Q: The target is an acyl carrier protein from Streptomyces, or possibly one domain of it, and the binder is an antibody Fv.

Target sequence: MKAEYGNEADRTAALIEIWREVLGPQHLDEDSDLFEAGGASMHVLEIVGRVSEVMDVNVRLRQIFEYSTPKSLSVFLGASQLQSER

Starting design: VH: QVQLVQSGAEVKKPGASVKVSCRASGYLVIFYRISWVRQAPGQGLEWMGWIHAEEDATDYSQKLQGRVTMTTDTSTNTVYMELRTLQSDDTAVYYCARLIKYVGGSGDHYSLAVWGQGTTVTVSS VL: DVVMTQSPLSLPVTLGQPASISCRSSQSLLDSDGKSYLNWFQQGPGQSPRRLIYKASKRVSGVPDRFSGSGSGTDFTLKISRVEAEDVGVYYCMQNFYEHLTFGGGTKVEIK

The predicted pose of the binder on its target:
């Protein structure tokens, strides 16, 4: 994962922007559920691609479904990075 | 578009079983938790339990433990709720709903977000 | 299980006037993150429930700003600043601090 996304706050802010880019203009924050905000399977694929490329991480579809808010995904990515580094 | 589509209305006799289906469209149901909630006529909402197929995990309300079984068919992207030994007070509309995970201080908290349209089950003699 | 108690059970309101619904939890819903894990749902006639508010005060995307939630710990309130005809239905609070989810008994809002 790129160093600029090492802390949770910066990672969460970037994920909120990815949510906005994929879902279009609406009020979104760290707790905005992708599917409640109108997301569908195409949006999941696009988010996987953008998160993987922007943050240089391996993200799979299953993780977007389970961690469907910016904050929950941010916490997951942080925990996964720590396990990978051990 | 993400939707949960449930099977049609059912009429059952006391002592029978019912199996209600909840099919997810737009994504794979095995990757998230589905909860079931029921509502008797003129009554409030009652949580029944949840299933997560990939975790091979279920949890049922204490009231329904032993009578309810939730399963998944991955080939059809469908979750099932089976309620056995039906009684007249099991007459209700049965809803499936997708759980959302929120990360809290002491652990994860789950809320109910995307709901199916409901399935009316009537238990009568 | 956590008991959720709503009041009033029935709330007739005049169009354009405010409405206020209370919910009390038998146990605190406040987590160490400073958030109270309480939700408000709306169910219109013949419809599935729809989530309006989560974490006591946060509106779900697309919910009109005339809906607001407040409270912490055990005492919570849902307010509708100006009731519209489409707001008719039953409102439920639900706690999600504990894994076994529990709902309040409901408050029926109707236009008088």
């Amino acid at each position: 994962m790129k160093a600029e996304y090492g802390n949770e706050a910066d990672r969460t802010a970037a994920l909120i922007e990815i949510w906005r880019e994929v879902l279009g203009p609406q009020h979104l924050d760290e707790d905005s559920d992708l599917f409640e905000a109108g997301g569908a399977s195409m949006h999941v694929l696009e988010i996987v691609g953008r998160v993987s490329e922007v943050m240089d991480v391996n993200v799979r579809l299953r993780q977007i479904f389970e961690y469907s808010t910016p904050k929950s995904l941010s916490v997951f990515l942080g925990a996964s990075q720590l396990q990978s580094e051990r | 578009q993400v939707q949960l589509v449930q099977s049609g209305a059912e009429v059952k006799k006391p002592g029978a079983s019912v199996k209600v289906s909840c099919r997810a469209s737009g994504y794979l149901v095995i990757f998230y938790r589905i909860s079931w909630v029921r509502q008797a006529p003129g009554q409030g909402l009652e949580w029944m339990g949840w299933i997560h197929a990939e975790e091979d995990a279920t949890d049922y309300s204490q009231k329904l433990q032993g009578r309810v079984t939730m399963t998944t068919d991955t080939s059809t992207n469908t979750v099932y709720m089976e309620l056995r030994t039906l009684q007249s007070d099991d007459t209700a509309v049965y809803y499936c709903a997708r759980l959302i995970k929120y990360v809290g201080g002491s652990g994860d908290h789950y809320s109910l977000a995307v709901w199916g349209q409901g399935t009316t089950v009537t238990v009568s003699s | 299980d956590v008991v959720m108690t709503q009041s009033p059970l029935s709330l007739p309101v005049t169009l354009g006037q405010p409405a206020s619904i209370s919910c009390r939890s038998s146990q605190s819903l406040l987590d160490s993150d400073g958030k109270s894990y309480l939700n408000w749902f709306q169910q219109g006639p013949g419809q599935s429930p729809r989530r309006l508010i989560y974490k006591a005060s946060k509106r779900v995307s697309g919910v009109p700003d005339r809906f607001s939630g407040s409270g912490s710990g055990t005492d919570f309130t849902l307010k509708i600043s100006r009731v519209e005809a489409e707001d008719v239905g039953v409102y439920y609070c639900m706690q999600n601090f504990y894994e076994h989810l529990t709902f309040g008994g409901g408050t029926k809002v109707e236009i008088k």

How does the antibody sit?

A: The complexes are computer models, so every structure and outcome here is predicted rather than measured. Numbering runs sequentially along each chain.

Heavy CDR-H1 lies against the target's Phe35, Ser41, Arg62 and Phe65. Heavy CDR-H3 reaches from target Asp31, Asp33 and Glu36 across to Glu66, Tyr67 and the helix bearing Ser72 and Val75. The light chain, through CDR-L2 and nearby framework, meets target Gln26 and the acidic Asp29, Asp31 and Glu36.

Q: Heavy Gly26, in CDR-H1, hydrogen-bonds through its backbone to target Ser41. What does G26Q do?

A: The modelled interaction is about unchanged. Gln26 loses the backbone-to-backbone bond but keeps another to Ser41, which may be enough. The starting design remains the running best.

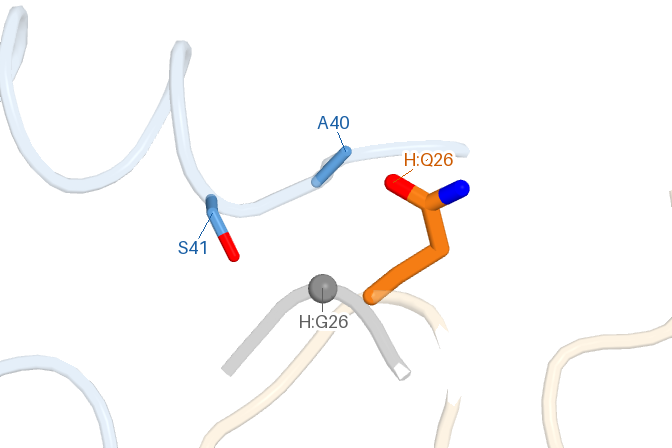
Heavy G26Q beside target Ala40 and Ser41, with the old side chain gray, the new one orange and target residues blue. Throughout, dashed lines are the polar contacts of just the one model drawn; the description keeps to bonds found in a majority of the models.

Q: Heavy Leu28, in the same loop, only grazes target Phe65. How does L28I fare?

A: It is favored by the calculation and becomes the running best. Ile28 rests properly against Phe65. Isoleucine branches nearer the backbone than leucine, which probably puts its hydrophobic bulk where the ring can reach it.

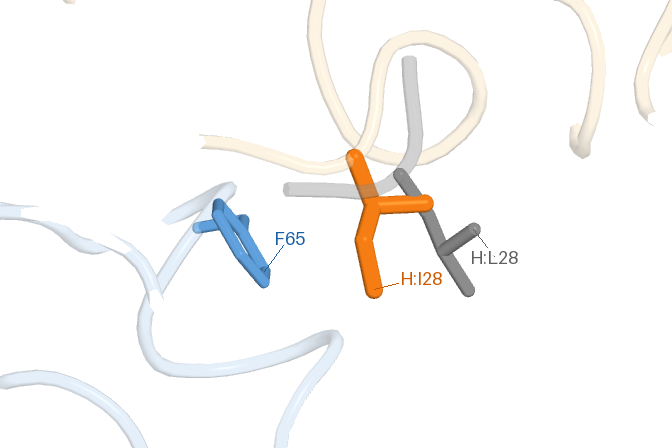
Heavy L28I with target Phe65.

Q: Heavy Arg98, in CDR-H3, forms a salt bridge with target Asp33, lies against Phe35, and hydrogen-bonds to Ser68 and the Phe65 backbone. What about R98G?

A: That is a predicted loss. Gly98 makes no lasting contact with the target. Arginine's long stem and charged tip suit this mix of aromatic and polar partners, and losing both is the likely cost.

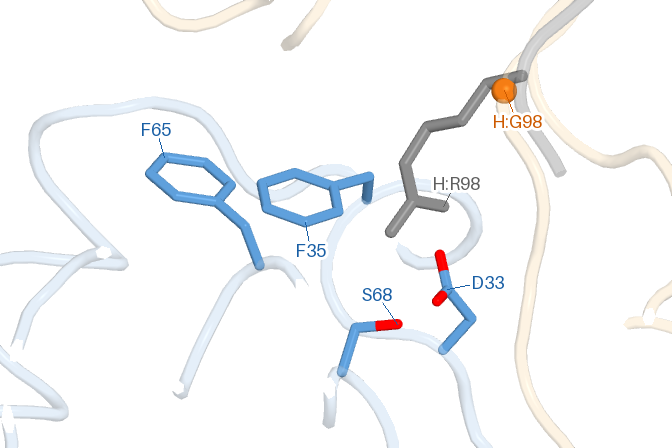
Heavy R98G with target Asp33, Phe35, Phe65 and Ser68.

Q: Heavy Lys101, also in CDR-H3, pairs with target Glu66 and leans on Tyr67. What happens with K101E?

A: The modelled interaction gets weaker. Glu101 still touches Tyr67, but the salt bridge goes, and an acid is probably unwelcome so near Glu66. Heavy Val2, heavy Tyr27 and light Lys58 also lose some packing.

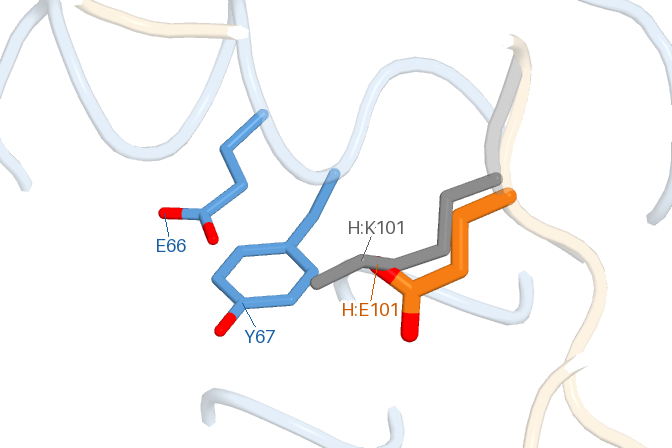
Heavy K101E with target Glu66 and Tyr67.

Q: Its neighbor, heavy Ile100, sits against target Asp33 and Glu36. How does I100N come out?

A: It is strongly disfavored by the calculation. The mutant has no reliable modelled pose, so its contacts cannot be read. One possibility is that isoleucine's hydrophobic bulk helps seat the loop.

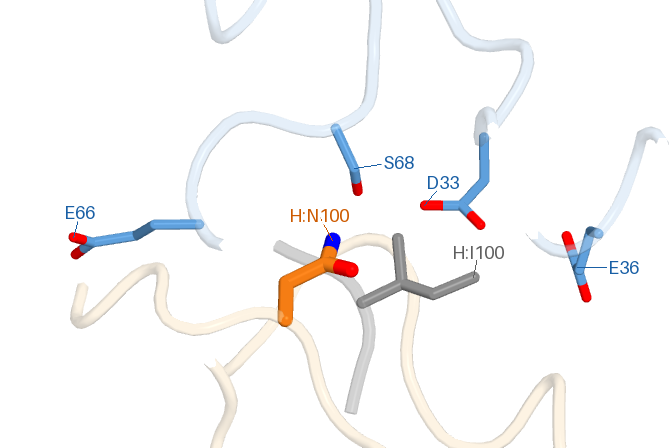
Heavy I100N laid onto the earlier design's pose, with target Asp33, Glu36, Glu66 and Ser68.

Q: Back at heavy Arg98, with its links to target Asp33, Phe35, Phe65 and Ser68, what does R98L give?

A: A large predicted loss. Leu98 finds no stable partner. Heavy Tyr32 picks up target Phe35, while light Lys58 loses its packing on Asp31. Hydrophobic bulk apparently cannot replace arginine's reach and charge, though the contacts don't explain why leucine fares worse than glycine.

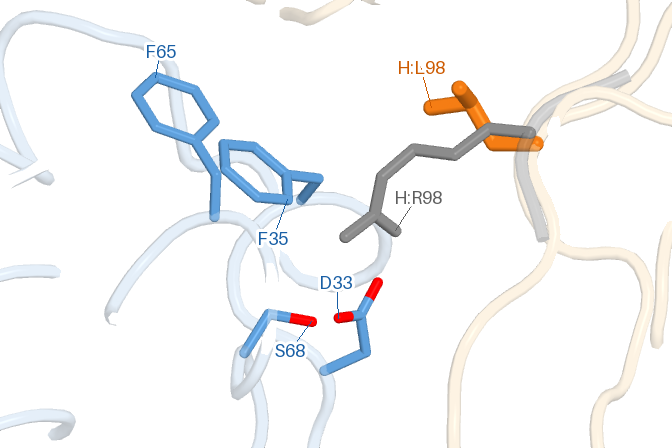
Heavy R98L with target Asp33, Phe35, Phe65 and Ser68.

Q: And K101H, replacing the heavy lysine that meets target Glu66 and Tyr67?

A: The calculation has no real preference, so the lysine stays. His101 keeps the Tyr67 contact without the salt bridge. That suggests the bridge is dispensable, and that glutamate's problem lies more in its negative charge.

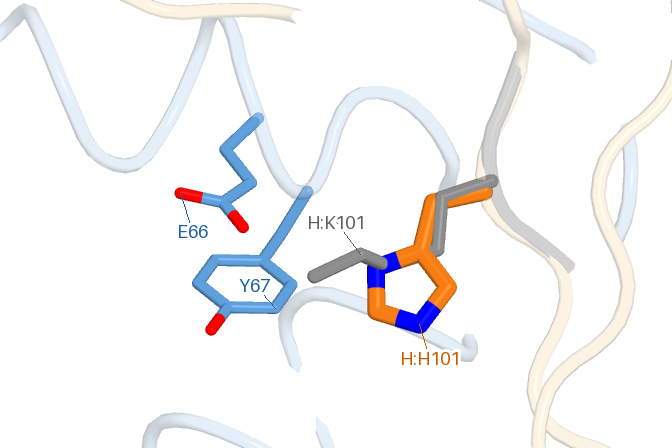
Heavy K101H with target Glu66 and Tyr67.

Q: Heavy Ala113, late in CDR-H3, touches target Glu36. What comes of A113T?

A: There is no clear predicted change, and the mutation is left behind. Thr113 keeps the contact and adds a hydrogen bond to Glu36, while light Lys58 loses its packing on target Asp31. The new bond may merely replace one with water.

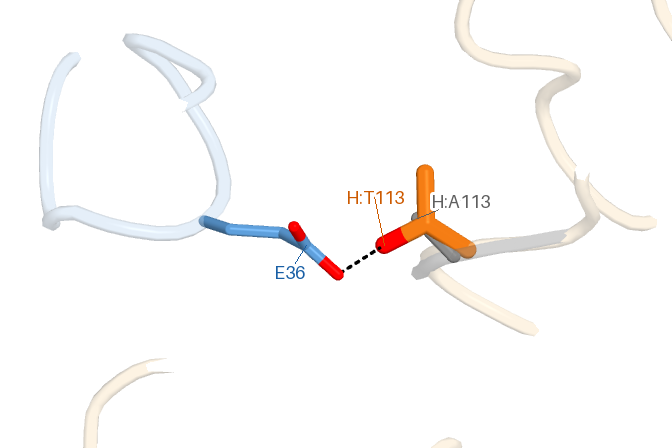
Heavy A113T with target Glu36.

Q: Heavy Asp108, in CDR-H3, has no consistent contact with the target. What does D108Y do?

A: The modelled interaction gets stronger, and this mutant, with L28I + D108Y, is the new running best. Tyr108 only brushes target Tyr67. Heavy Val103 gains packing on target Lys71, and light Lys58 loses its packing on Asp31. So light a touch explains little; the benefit may come from settling the loop or removing a negative charge facing an acidic surface.

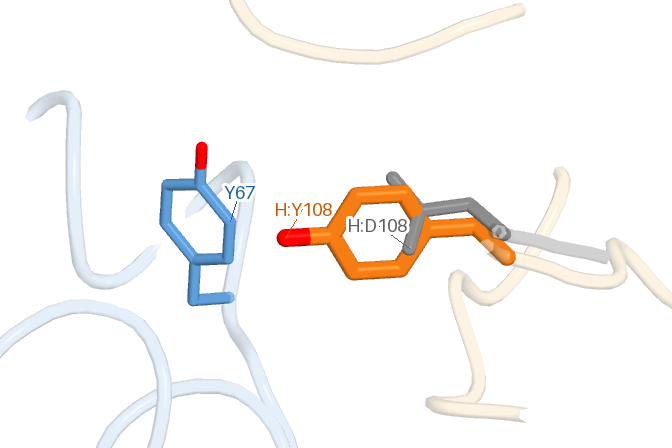
Heavy D108Y with target Tyr67.

Q: On this background, heavy Ile100 still rests on target Asp33 and Glu36. How does I100N fare here?

A: Again the predicted loss is large. This time there is a pose: Asn100 touches Asp33 and hydrogen-bonds to Glu36. Heavy Glu54 ends up near target Glu66, a like charge, and heavy Val2 leaves target Ala40. Even among acidic neighbors, a polar bond seems a poor substitute for isoleucine's shape.

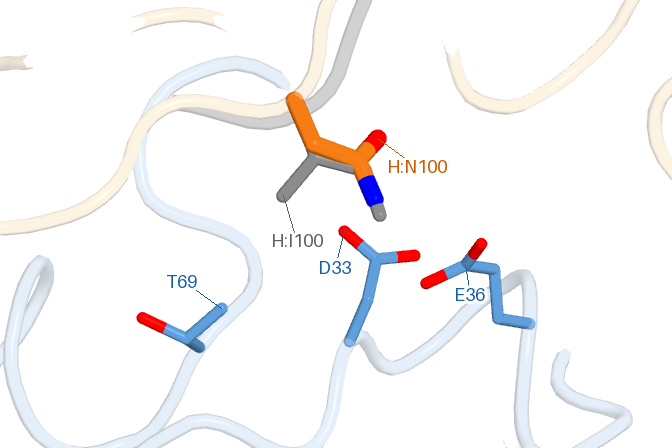
Heavy I100N with target Asp33, Glu36 and Thr69.

Q: Heavy Ile28 lies against target Phe65. What if I28L restores the leucine?

A: The calculation disfavors it, so isoleucine stays. Leu28 holds no steady contact. The comparison now agrees in both directions, supporting the idea that isoleucine's branching fits Phe65 better.

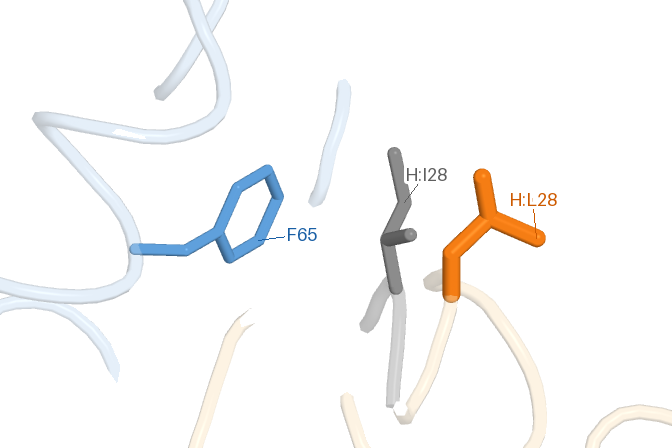
Heavy I28L with target Phe65.

Q: What about G26Y, at the heavy glycine whose backbone bonds to target Ser41?

A: The modelled interaction holds about level, and glycine is kept. Tyr26 gives up the Ser41 bonds and packs against target Ala40, which heavy Val2 no longer touches. The new packing may roughly offset what is lost.

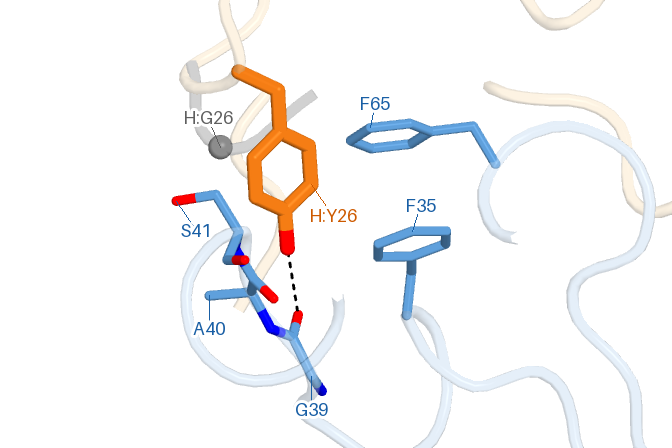
Heavy G26Y with target Phe35, Gly39, Ala40, Ser41 and Phe65.

Q: Heavy Tyr32, in CDR-H1, presses against target Phe65. How does Y32S turn out?

A: It brings a predicted gain and joins L28I + D108Y in the running best. Ser32 scarcely reaches Phe65, and heavy Arg98 loses its hydrogen bond to that residue's backbone. These contacts don't account for the gain, though a smaller side chain might relieve crowding around Phe65.

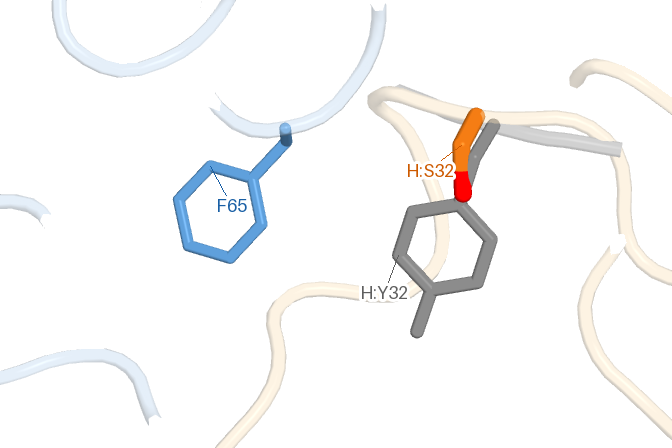
Heavy Y32S with target Phe65.

Q: Next door, heavy Phe31 lies against target Arg62 and Phe65. What does F31Y change?

A: Very little in the calculation, so phenylalanine remains. Tyr31 keeps both contacts. The ring presumably does the work, and the hydroxyl adds nothing evident.

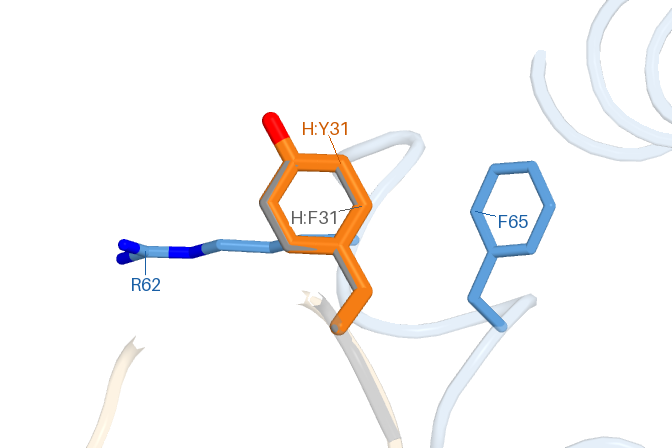
Heavy F31Y with target Arg62 and Phe65.

Q: Returning to heavy Lys101, beside target Glu66 and Tyr67, what about K101Y?

A: The modelled interaction gets much weaker. Tyr101 lies against both residues without a salt bridge, and heavy Tyr102 loses its contact with target Thr69. Since histidine is tolerated without the bridge, the likelier cause is that the larger ring disturbs the loop's fit.

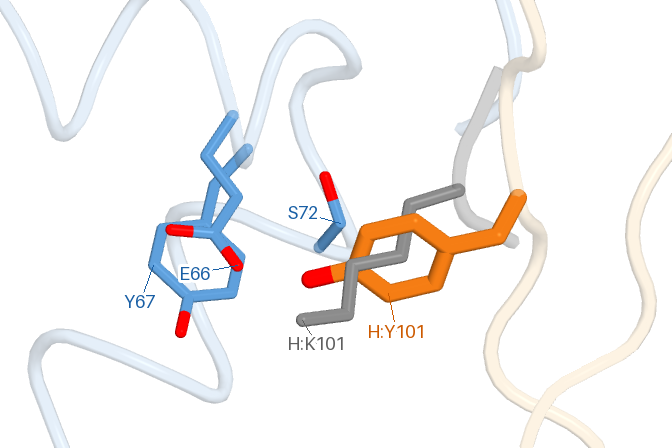
Heavy K101Y with target Glu66, Tyr67 and Ser72.

Q: Light Lys58, in CDR-L2, forms salt bridges with target Asp29 and Asp31. How does K58R compare?

A: It is predicted to be about even, and is not carried forward. Arg58 pairs with Asp31 alone, and heavy Tyr102 slips off target Thr69. Either positive side chain seems to serve beside this acidic loop.

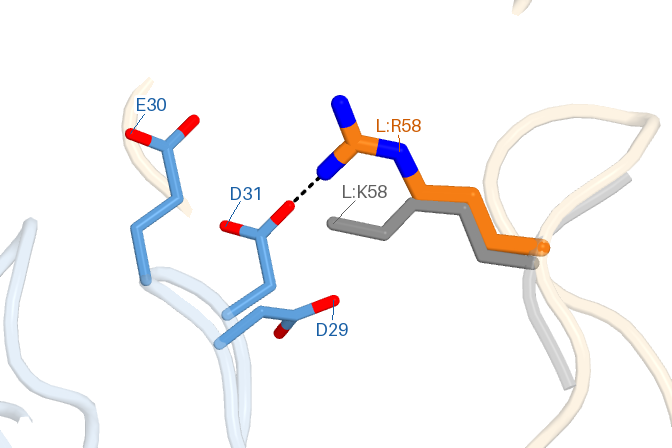
Light K58R with target Asp29, Glu30 and Asp31.

Q: Heavy Ser32 just skims target Phe65. What does S32R do?

A: It is disfavored by the calculation. Arg32 comes close to target Arg62, so repulsion is a likely cause. CDR-H1 also shifts its contacts: heavy Ile28 gains target Ser41 and heavy Val29 gains Phe35 and Phe65, but heavy Gly26 loses its Ser41 bonds and heavy Tyr27 leaves Phe35.

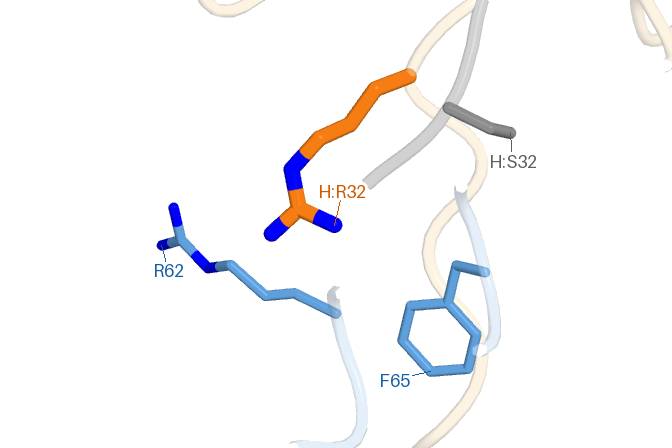
Heavy S32R with target Arg62 and Phe65.

Q: Which design comes out best overall?

A: The one with heavy L28I + Y32S + D108Y. Its predicted gain over the start is large, and its interface is modelled with confidence.

Final design: VH: QVQLVQSGAEVKKPGASVKVSCRASGYIVIFSRISWVRQAPGQGLEWMGWIHAEEDATDYSQKLQGRVTMTTDTSTNTVYMELRTLQSDDTAVYYCARLIKYVGGSGYHYSLAVWGQGTTVTVSS VL: DVVMTQSPLSLPVTLGQPASISCRSSQSLLDSDGKSYLNWFQQGPGQSPRRLIYKASKRVSGVPDRFSGSGSGTDFTLKISRVEAEDVGVYYCMQNFYEHLTFGGGTKVEIK

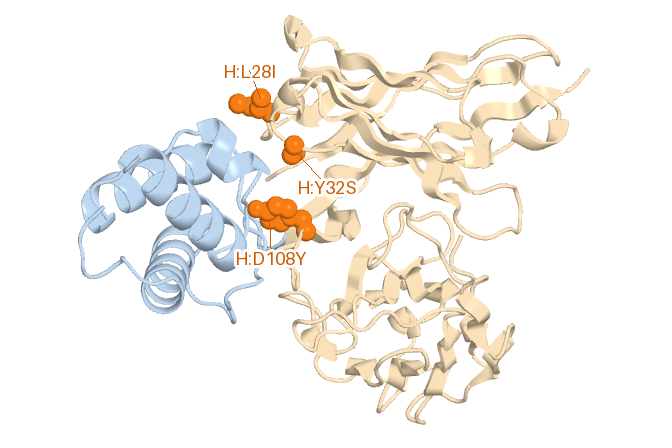
The whole final complex, with the target pale blue, the binder pale orange and side chains that differ from the start as orange spheres.

Q: What does this target want from a binder?

A: The predictions favor hydrophobic cover for target Phe35 and Phe65, with positive charges facing the acidic stretch from Asp29 to Glu36.

In CDR-H3, they favor arginine at heavy 98, reaching target Asp33 and Phe35, and isoleucine at heavy 100. Lysine or histidine suits heavy 101, beside target Glu66 and Tyr67, and tyrosine is preferred to aspartate at heavy 108. In CDR-H1, they favor isoleucine at heavy 28 against target Phe65 and a small serine at heavy 32, with either phenylalanine or tyrosine at heavy 31.

Heavy 26 and 113 tolerate the replacements tried, and light 58 accepts lysine or arginine. Light Arg51, light Lys55 and heavy Glu54 also form salt bridges in the final model, but their importance is untested.

The calculation argues against glycine or leucine at heavy 98, asparagine at heavy 100, glutamate or tyrosine at heavy 101, and arginine at heavy 32, near the target's own Arg62.